# Nanobody variants against PTS sugar transporter subunit IIB

Target, PTS sugar transporter subunit IIB from Lachnospiraceae: MIRLLRVDDSFLYGKKALLWINATRAKVIVLIDNGLRFDYFAQSLLTMACPPQAELVFLDVEEARAAAGQYRNSREPVLMVAGSFSQLLGLSPSLEGVVRVNVGSVRESSSDELQALKKLREQDMEFEICDLPEDVPVRLE

Starting nanobody, numbered sequentially along the chain: EVQLVESGGGLVQTGDSLRLSCAASGSTSSILVSAWFRQAPGKQRELVARVDREGSTNYADFAKVRFTISRDTAKQTVYLQMSSLRPEDTAVYYCAVLAGRRTYWGQGTQVTVSS

The two are predicted to dock like this:
Amino acid sequence: MIRLLRVDDSFLYGKKALLWINATRAKVIVLIDNGLRFDYFAQSLLTMACPPQAELVFLDVEEARAAAGQYRNSREPVLMVAGSFSQLLGLSPSLEGVVRVNVGSVRESSSDELQALKKLREQDMEFEICDLPEDVPVRLE
Amino acid sequence: EVQLVESGGGLVQTGDSLRLSCAASGSTSSILVSAWFRQAPGKQRELVARVDREGSTNYADFAKVRFTISRDTAKQTVYLQMSSLRPEDTAVYYCAVLAGRRTYWGQGTQVTVSS
């Protein structure tokens, strides 16, 4: 099952990942980014910082779309993190039934990202800003 | 965009210490992880050490005892302190950062350890 669906341009690693793993009991963190998927040096930097109780999986948008049903239906808890709203939008056809999106760090405010956010809201997705599990969520209206 | 400039390499003797520096400029606020890699002649580039934005560090097995990575955020500079250098540490040392969603590289600095 997908215990957290998140957009974060800093992805999820290190101390922050540990806090979310503990809060969700996740065993897998799926990082979804078309650039990161083929940047093996960046992957090594993130993997070295991953808490040992969880596995880091790197997918591009197409791979994530193809695998989303499997993660959604799995008994093992999964955290899914897309690097941008545009990449989440590309994934969204496979996210049937997932309506709540957690927003971490998003520094890009390009017109493409704003348009992607608008299209995601038109699909009845709800967004909340909550960087750490203990933070008070702020609805993104 | 981030630009990286390494310095501090050179010719040293076995057992010597050396500190490498990597100065970052440009969009440095987007840097998530800074790292040192090395590449010996005829070998693949390998990770030496990394430090993240919160100061957490990790090291390759060969570096855990003899090398220390550190960061000076005021100067936007990352250091690699190398001690007890051995001939097998001879390599070009590269600074790298993960910033935004991309990896940026310096040009490298040569470290040569003579016996």

All structures here were computed rather than measured, so every effect on binding is a prediction.

## 1. Binder position 103

With serine in place of Thr103, the variant was predicted to bind less strongly than the starting design. This CDR3 threonine had hydrogen-bonded to the target's Asp39, whereas the variant had no reliable placement on the target. Serine keeps the hydroxyl, so the missing methyl group may have mattered.

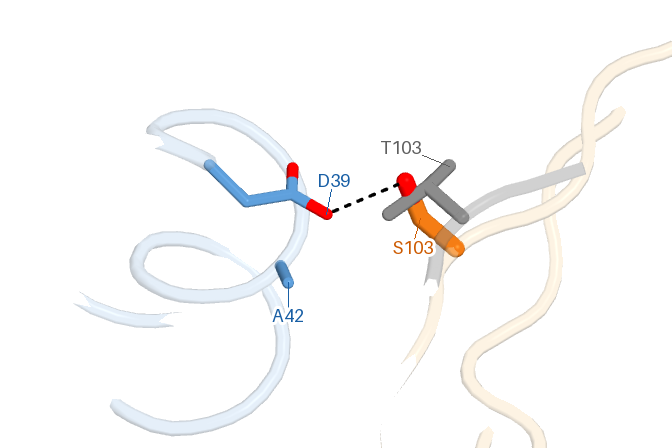
Serine in place of Thr103 near target Asp39 and Ala42, with the old side chain gray, the new one orange and target residues blue. Here and below, any dashes link polar atoms that lie close in one sampled model; only those that persist from model to model count as bonds in the text.

## 2. Binder position 58

Histidine in place of Asn58 came out as a predicted loss. The CDR2 asparagine had rested against Met48 on a target helix. The larger ring may have fitted poorly there, but the modeled complex was too uncertain to tell.

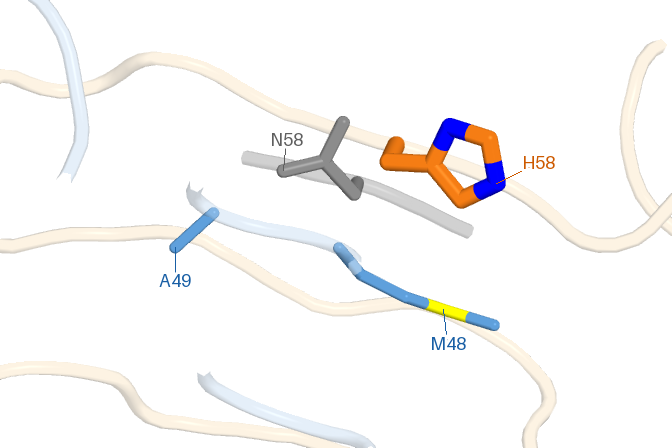
Histidine in place of Asn58, with target Met48 and Ala49.

## 3. Binder position 53

In the model, tryptophan in place of Arg53 left the nanobody far worse at binding. The CDR2 arginine had sat near the target's Arg107, a pairing of like charges. Removing that apparent repulsion brought no benefit, and no dependable binding geometry emerged to show why.

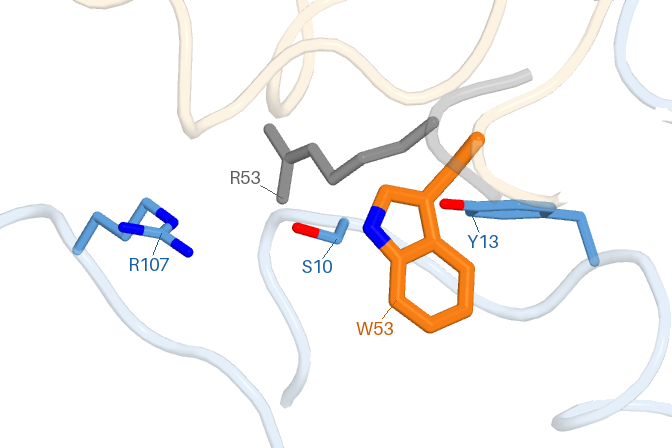
Tryptophan in place of Arg53, with target Ser10, Tyr13 and Arg107.

## 4. Binder position 103

Leucine in place of Thr103 was a large improvement for predicted binding. The hydrogen bond to target Asp39 gave way to packing against Asp39, Phe41 and Ala42. Covering this largely nonpolar end of the helix was probably worth more than the polar bond, consistent with the smaller serine's loss. This variant became the working design.

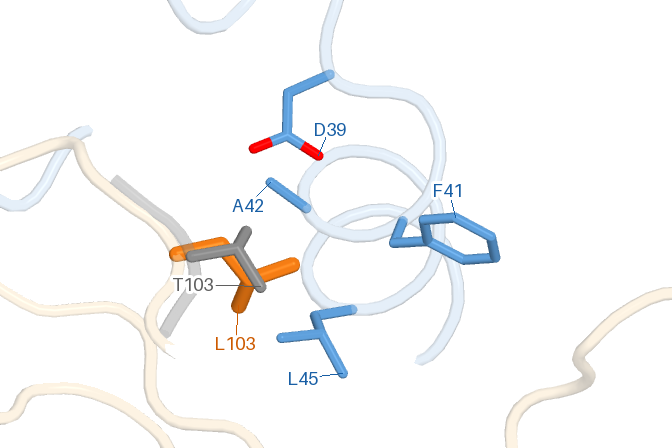
Leucine in place of Thr103, with target Asp39, Phe41, Ala42 and Leu45.

## 5. Binder positions 30 and 103

Introducing threonine in place of Ser30 and valine in place of Leu103 sharply lowered predicted affinity. Ser30, in CDR1, had only grazed target Arg107, while Leu103 had covered Asp39, Phe41 and Ala42. The variant could not be placed with confidence. Valine's shorter reach was a plausible cause, though the edits were not tested separately.

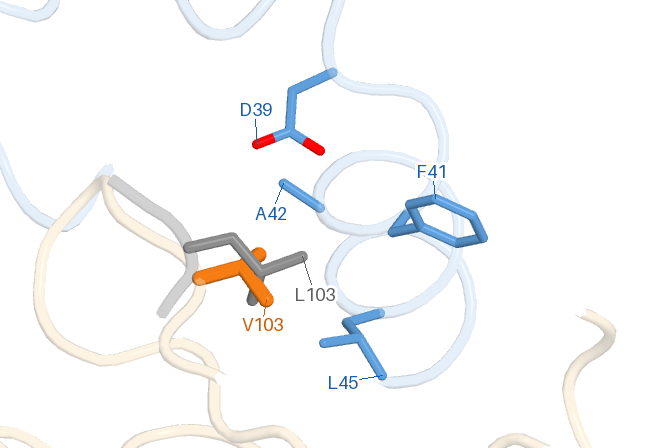
Valine in place of Leu103, with target Asp39, Phe41, Ala42 and Leu45.

## 6. Binder positions 32 and 103

The variant with tyrosine in place of Leu32 and proline in place of Leu103 was predicted to bind much worse. Leu32, in CDR1, had touched target Ser10, and Leu103 had lain against the end of the helix. Tyrosine adds bulk and proline restricts the backbone, so either could have disturbed the fit, but no trustworthy complex was available to distinguish them.

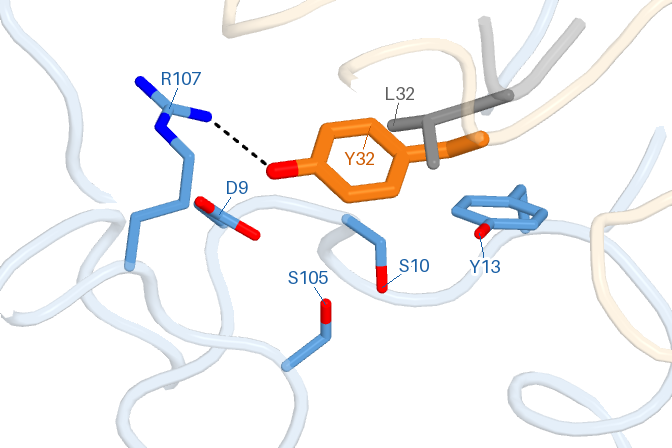
Tyrosine in place of Leu32, with target Asp9, Ser10, Tyr13, Ser105 and Arg107.

## 7. Binder position 58

With glutamate in place of Asn58, computed binding was far weaker than for the working design. Glutamate kept the contact with target Met48. Elsewhere, binder Glu54 met target Lys15 and binder Arg101 gained a backbone hydrogen bond with target Asp9, while binder Leu47 lost target Leu45. A charge beside nonpolar Met48 may have been costly, although neutral histidine had also fared worse than asparagine.

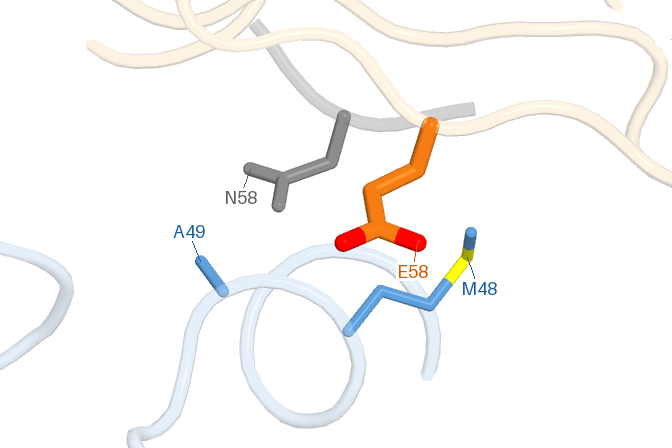
Glutamate in place of Asn58, with target Met48 and Ala49.

## 8. Binder position 29

For aspartate in place of Ser29, the predicted verdict was neutral. Neither residue made a lasting contact with the target, which probably explained why this CDR1 position tolerated a charge. The edit was not carried forward.

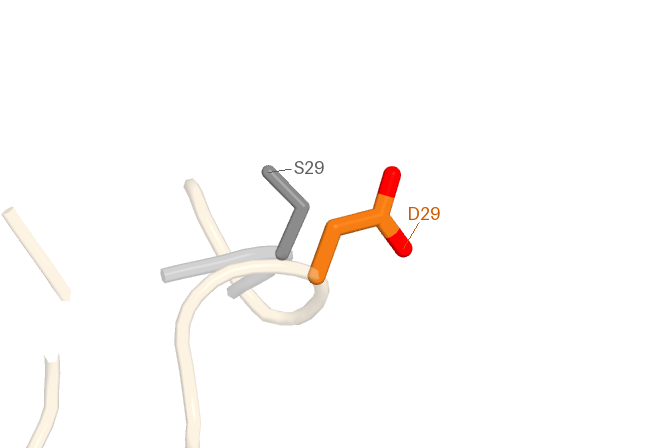
Aspartate in place of Ser29, with no target residue close enough to draw.

## 9. Binder position 53

In the model, aspartate in place of Arg53 made the nanobody a much poorer binder. It turned the like-charge pairing with target Arg107 into a salt bridge, so the contacts did not explain the loss. Taken with the tryptophan result, this suggested that Arg53 contributed something its nearest charged neighbor did not reveal.

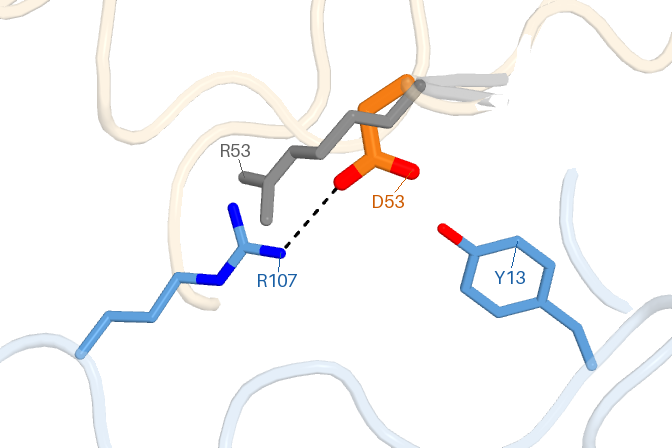
Aspartate in place of Arg53, with target Tyr13 and Arg107.

## 10. Binder position 52

Valine in place of Asp52 was a major setback for predicted binding. The CDR2 aspartate had lain against target Tyr13, and the variant found no convincing position on the target. A branched, nonpolar side chain may have unsettled a loop shape that aspartate supported.

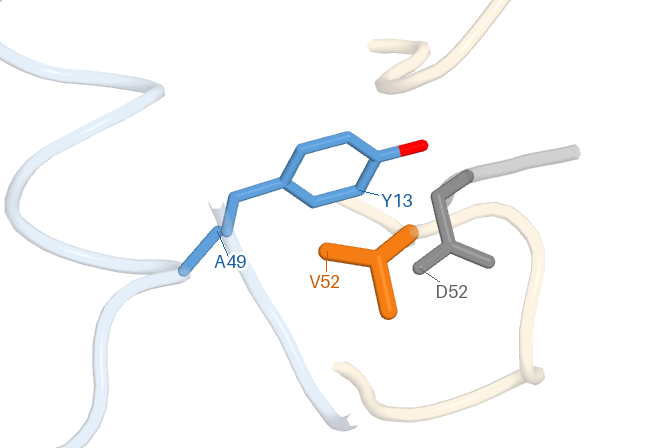
Valine in place of Asp52, with target Tyr13 and Ala49.

## 11. Binder position 98

Introducing phenylalanine in place of Leu98 raised predicted affinity. The CDR3 leucine had packed against target Leu46, while the ring also reached Phe11, Ala42 and Leu45. It appeared to fill the hydrophobic space between the target's loop and helix more fully, even though binder Phe37 lost target Leu45 and binder Leu103 lost target Asp39. The edit joined the working design.

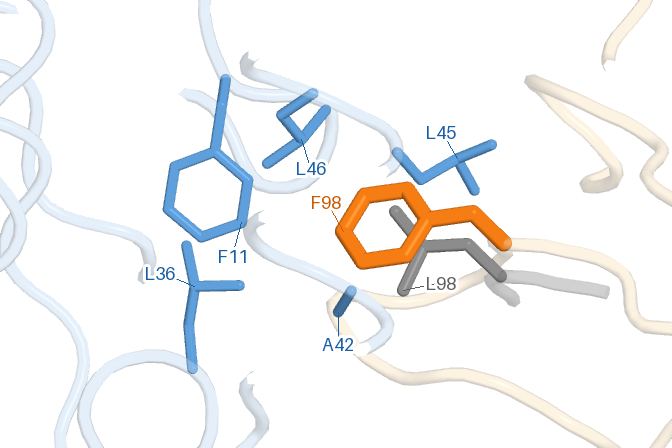
Phenylalanine in place of Leu98, with target Phe11, Leu36, Ala42, Leu45 and Leu46.

## 12. Binder positions 32 and 33

The variant with serine in place of Leu32 and isoleucine in place of Val33 was predicted to bind better. Position 32 traded packing on target Ser10 and Tyr13 for a backbone hydrogen bond to Tyr13. Isoleucine kept valine's contact with target Leu45 and added Tyr13, and binder Arg101 gained a backbone hydrogen bond with target Asp9. A smaller residue beside a larger one may have seated CDR1 more snugly, but neither edit could be credited alone. Both entered the working design.

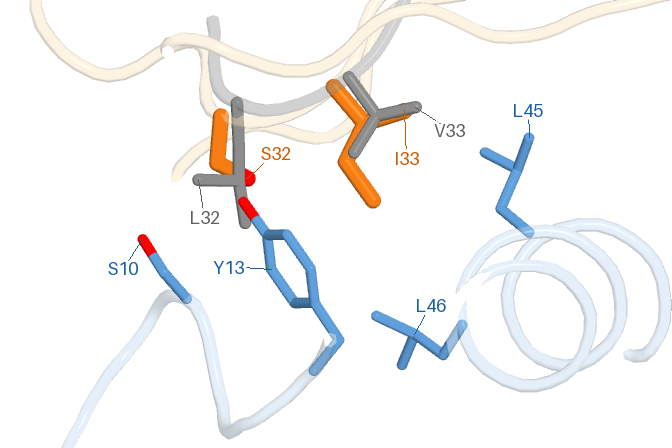
Isoleucine in place of Val33 and serine in place of Leu32, with target Ser10, Tyr13, Leu45 and Leu46.

## 13. Binder position 35

With proline in place of Ala35, modeled binding was about as strong as before. Proline pressed against target Leu45, which alanine had only brushed. Binder Asn58 gained target Ala49 and binder Phe98 gained Leu45, but binder Ser32 lost its bond to Tyr13 and binder Arg50 lost Ala49. These shifts seemed to cancel, and the working design kept alanine.

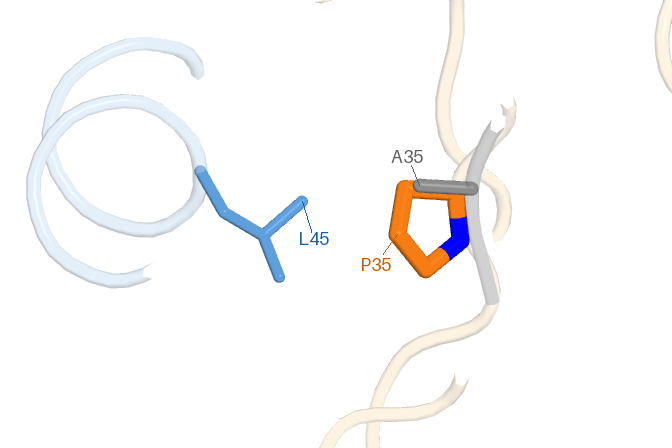
Proline in place of Ala35, with target Leu45.

## 14. Binder position 33

Threonine in place of Ile33 registered as a large predicted loss. Isoleucine had spanned target Tyr13 and Leu45, whereas the variant's placement was uncertain. Threonine is branched like isoleucine and nearly the size of the earlier valine, so its hydroxyl was the likely liability in this nonpolar spot.

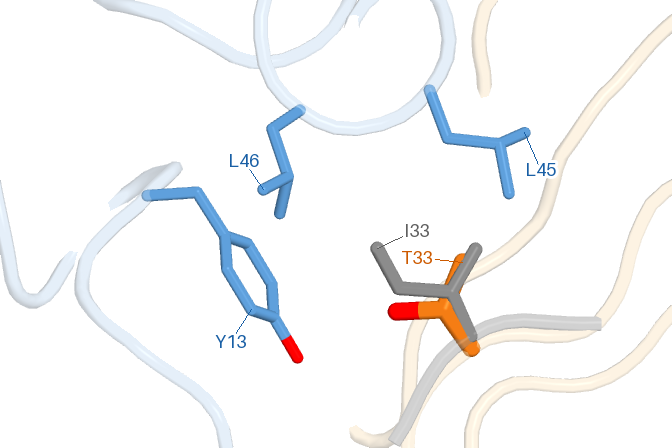
Threonine in place of Ile33, with the variant laid onto the earlier design's pose beside target Tyr13, Leu45 and Leu46.

## 15. Binder positions 30 and 58

In the model, aspartate in place of Ser30 together with tyrosine in place of Asn58 left binding far weaker. Aspartate kept serine's contact with target Arg107 and added a salt bridge. Tyrosine still touched target Met48, but binder Arg50 no longer did. The ring may have displaced that arginine, and other replacements of Asn58 had also lost ground, but the two edits' effects could not be separated.

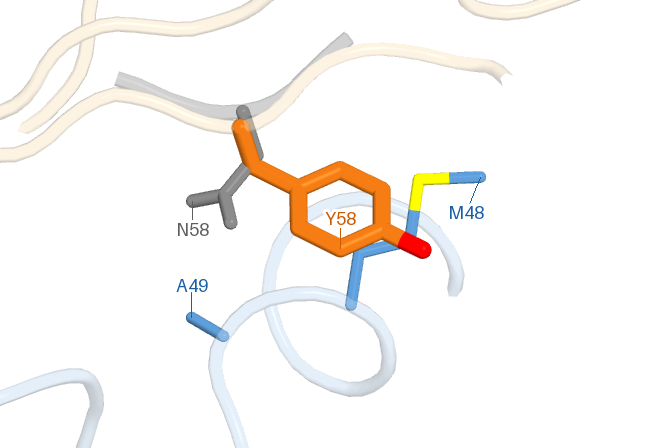
Tyrosine in place of Asn58, with target Met48 and Ala49.

## The final design

The best design overall was variant 12: EVQLVESGGGLVQTGDSLRLSCAASGSTSSISISAWFRQAPGKQRELVARVDREGSTNYADFAKVRFTISRDTAKQTVYLQMSSLRPEDTAVYYCAVFAGRRLYWGQGTQVTVSS

It carried serine in place of Leu32, isoleucine in place of Val33, phenylalanine in place of Leu98 and leucine in place of Thr103. It was predicted to bind far better than the starting design, and its interface was modeled with confidence.

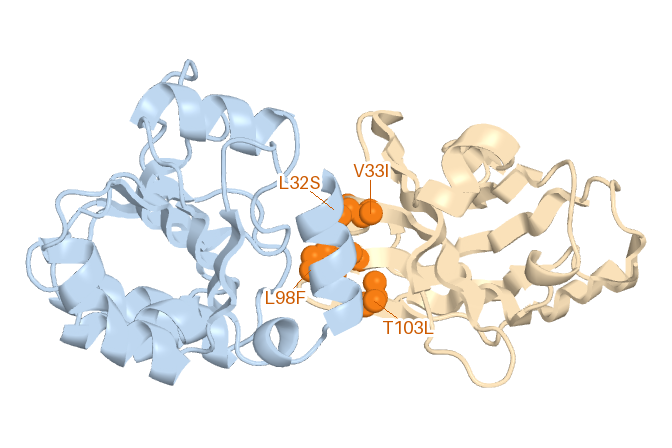
The final complex, with the target pale blue, the binder pale orange and the side chains that differ from the start as orange spheres.

## What the predictions favored

The predictions favored hydrophobic coverage of the target helix from Phe41 to Ala49 and of the neighboring Phe11 and Tyr13. This meant leucine at binder position 103 against Phe41 and Ala42, an aromatic ring at 98 against Phe11, Ala42 and Leu46, and a branched nonpolar residue at 33 between Tyr13 and Leu45. Isoleucine did well at 33 when paired with a small serine at 32.

Unedited binder residues carried much of the rest. Framework Phe37, Arg45 and Trp105 gathered around target Phe41, while Leu47 and Arg50 covered target Leu45 and Met48. Binder Arg101 formed salt bridges with target Asp33 and Glu108, which suggested keeping a long, positive side chain there.

The predictions disfavored small polar residues at binder positions 33 and 103, and every replacement tried for Asp52, Arg53 or Asn58 in CDR2. Salt bridges to target Arg107 were no guide to improvement, since both variants that gained one were predicted to bind far worse.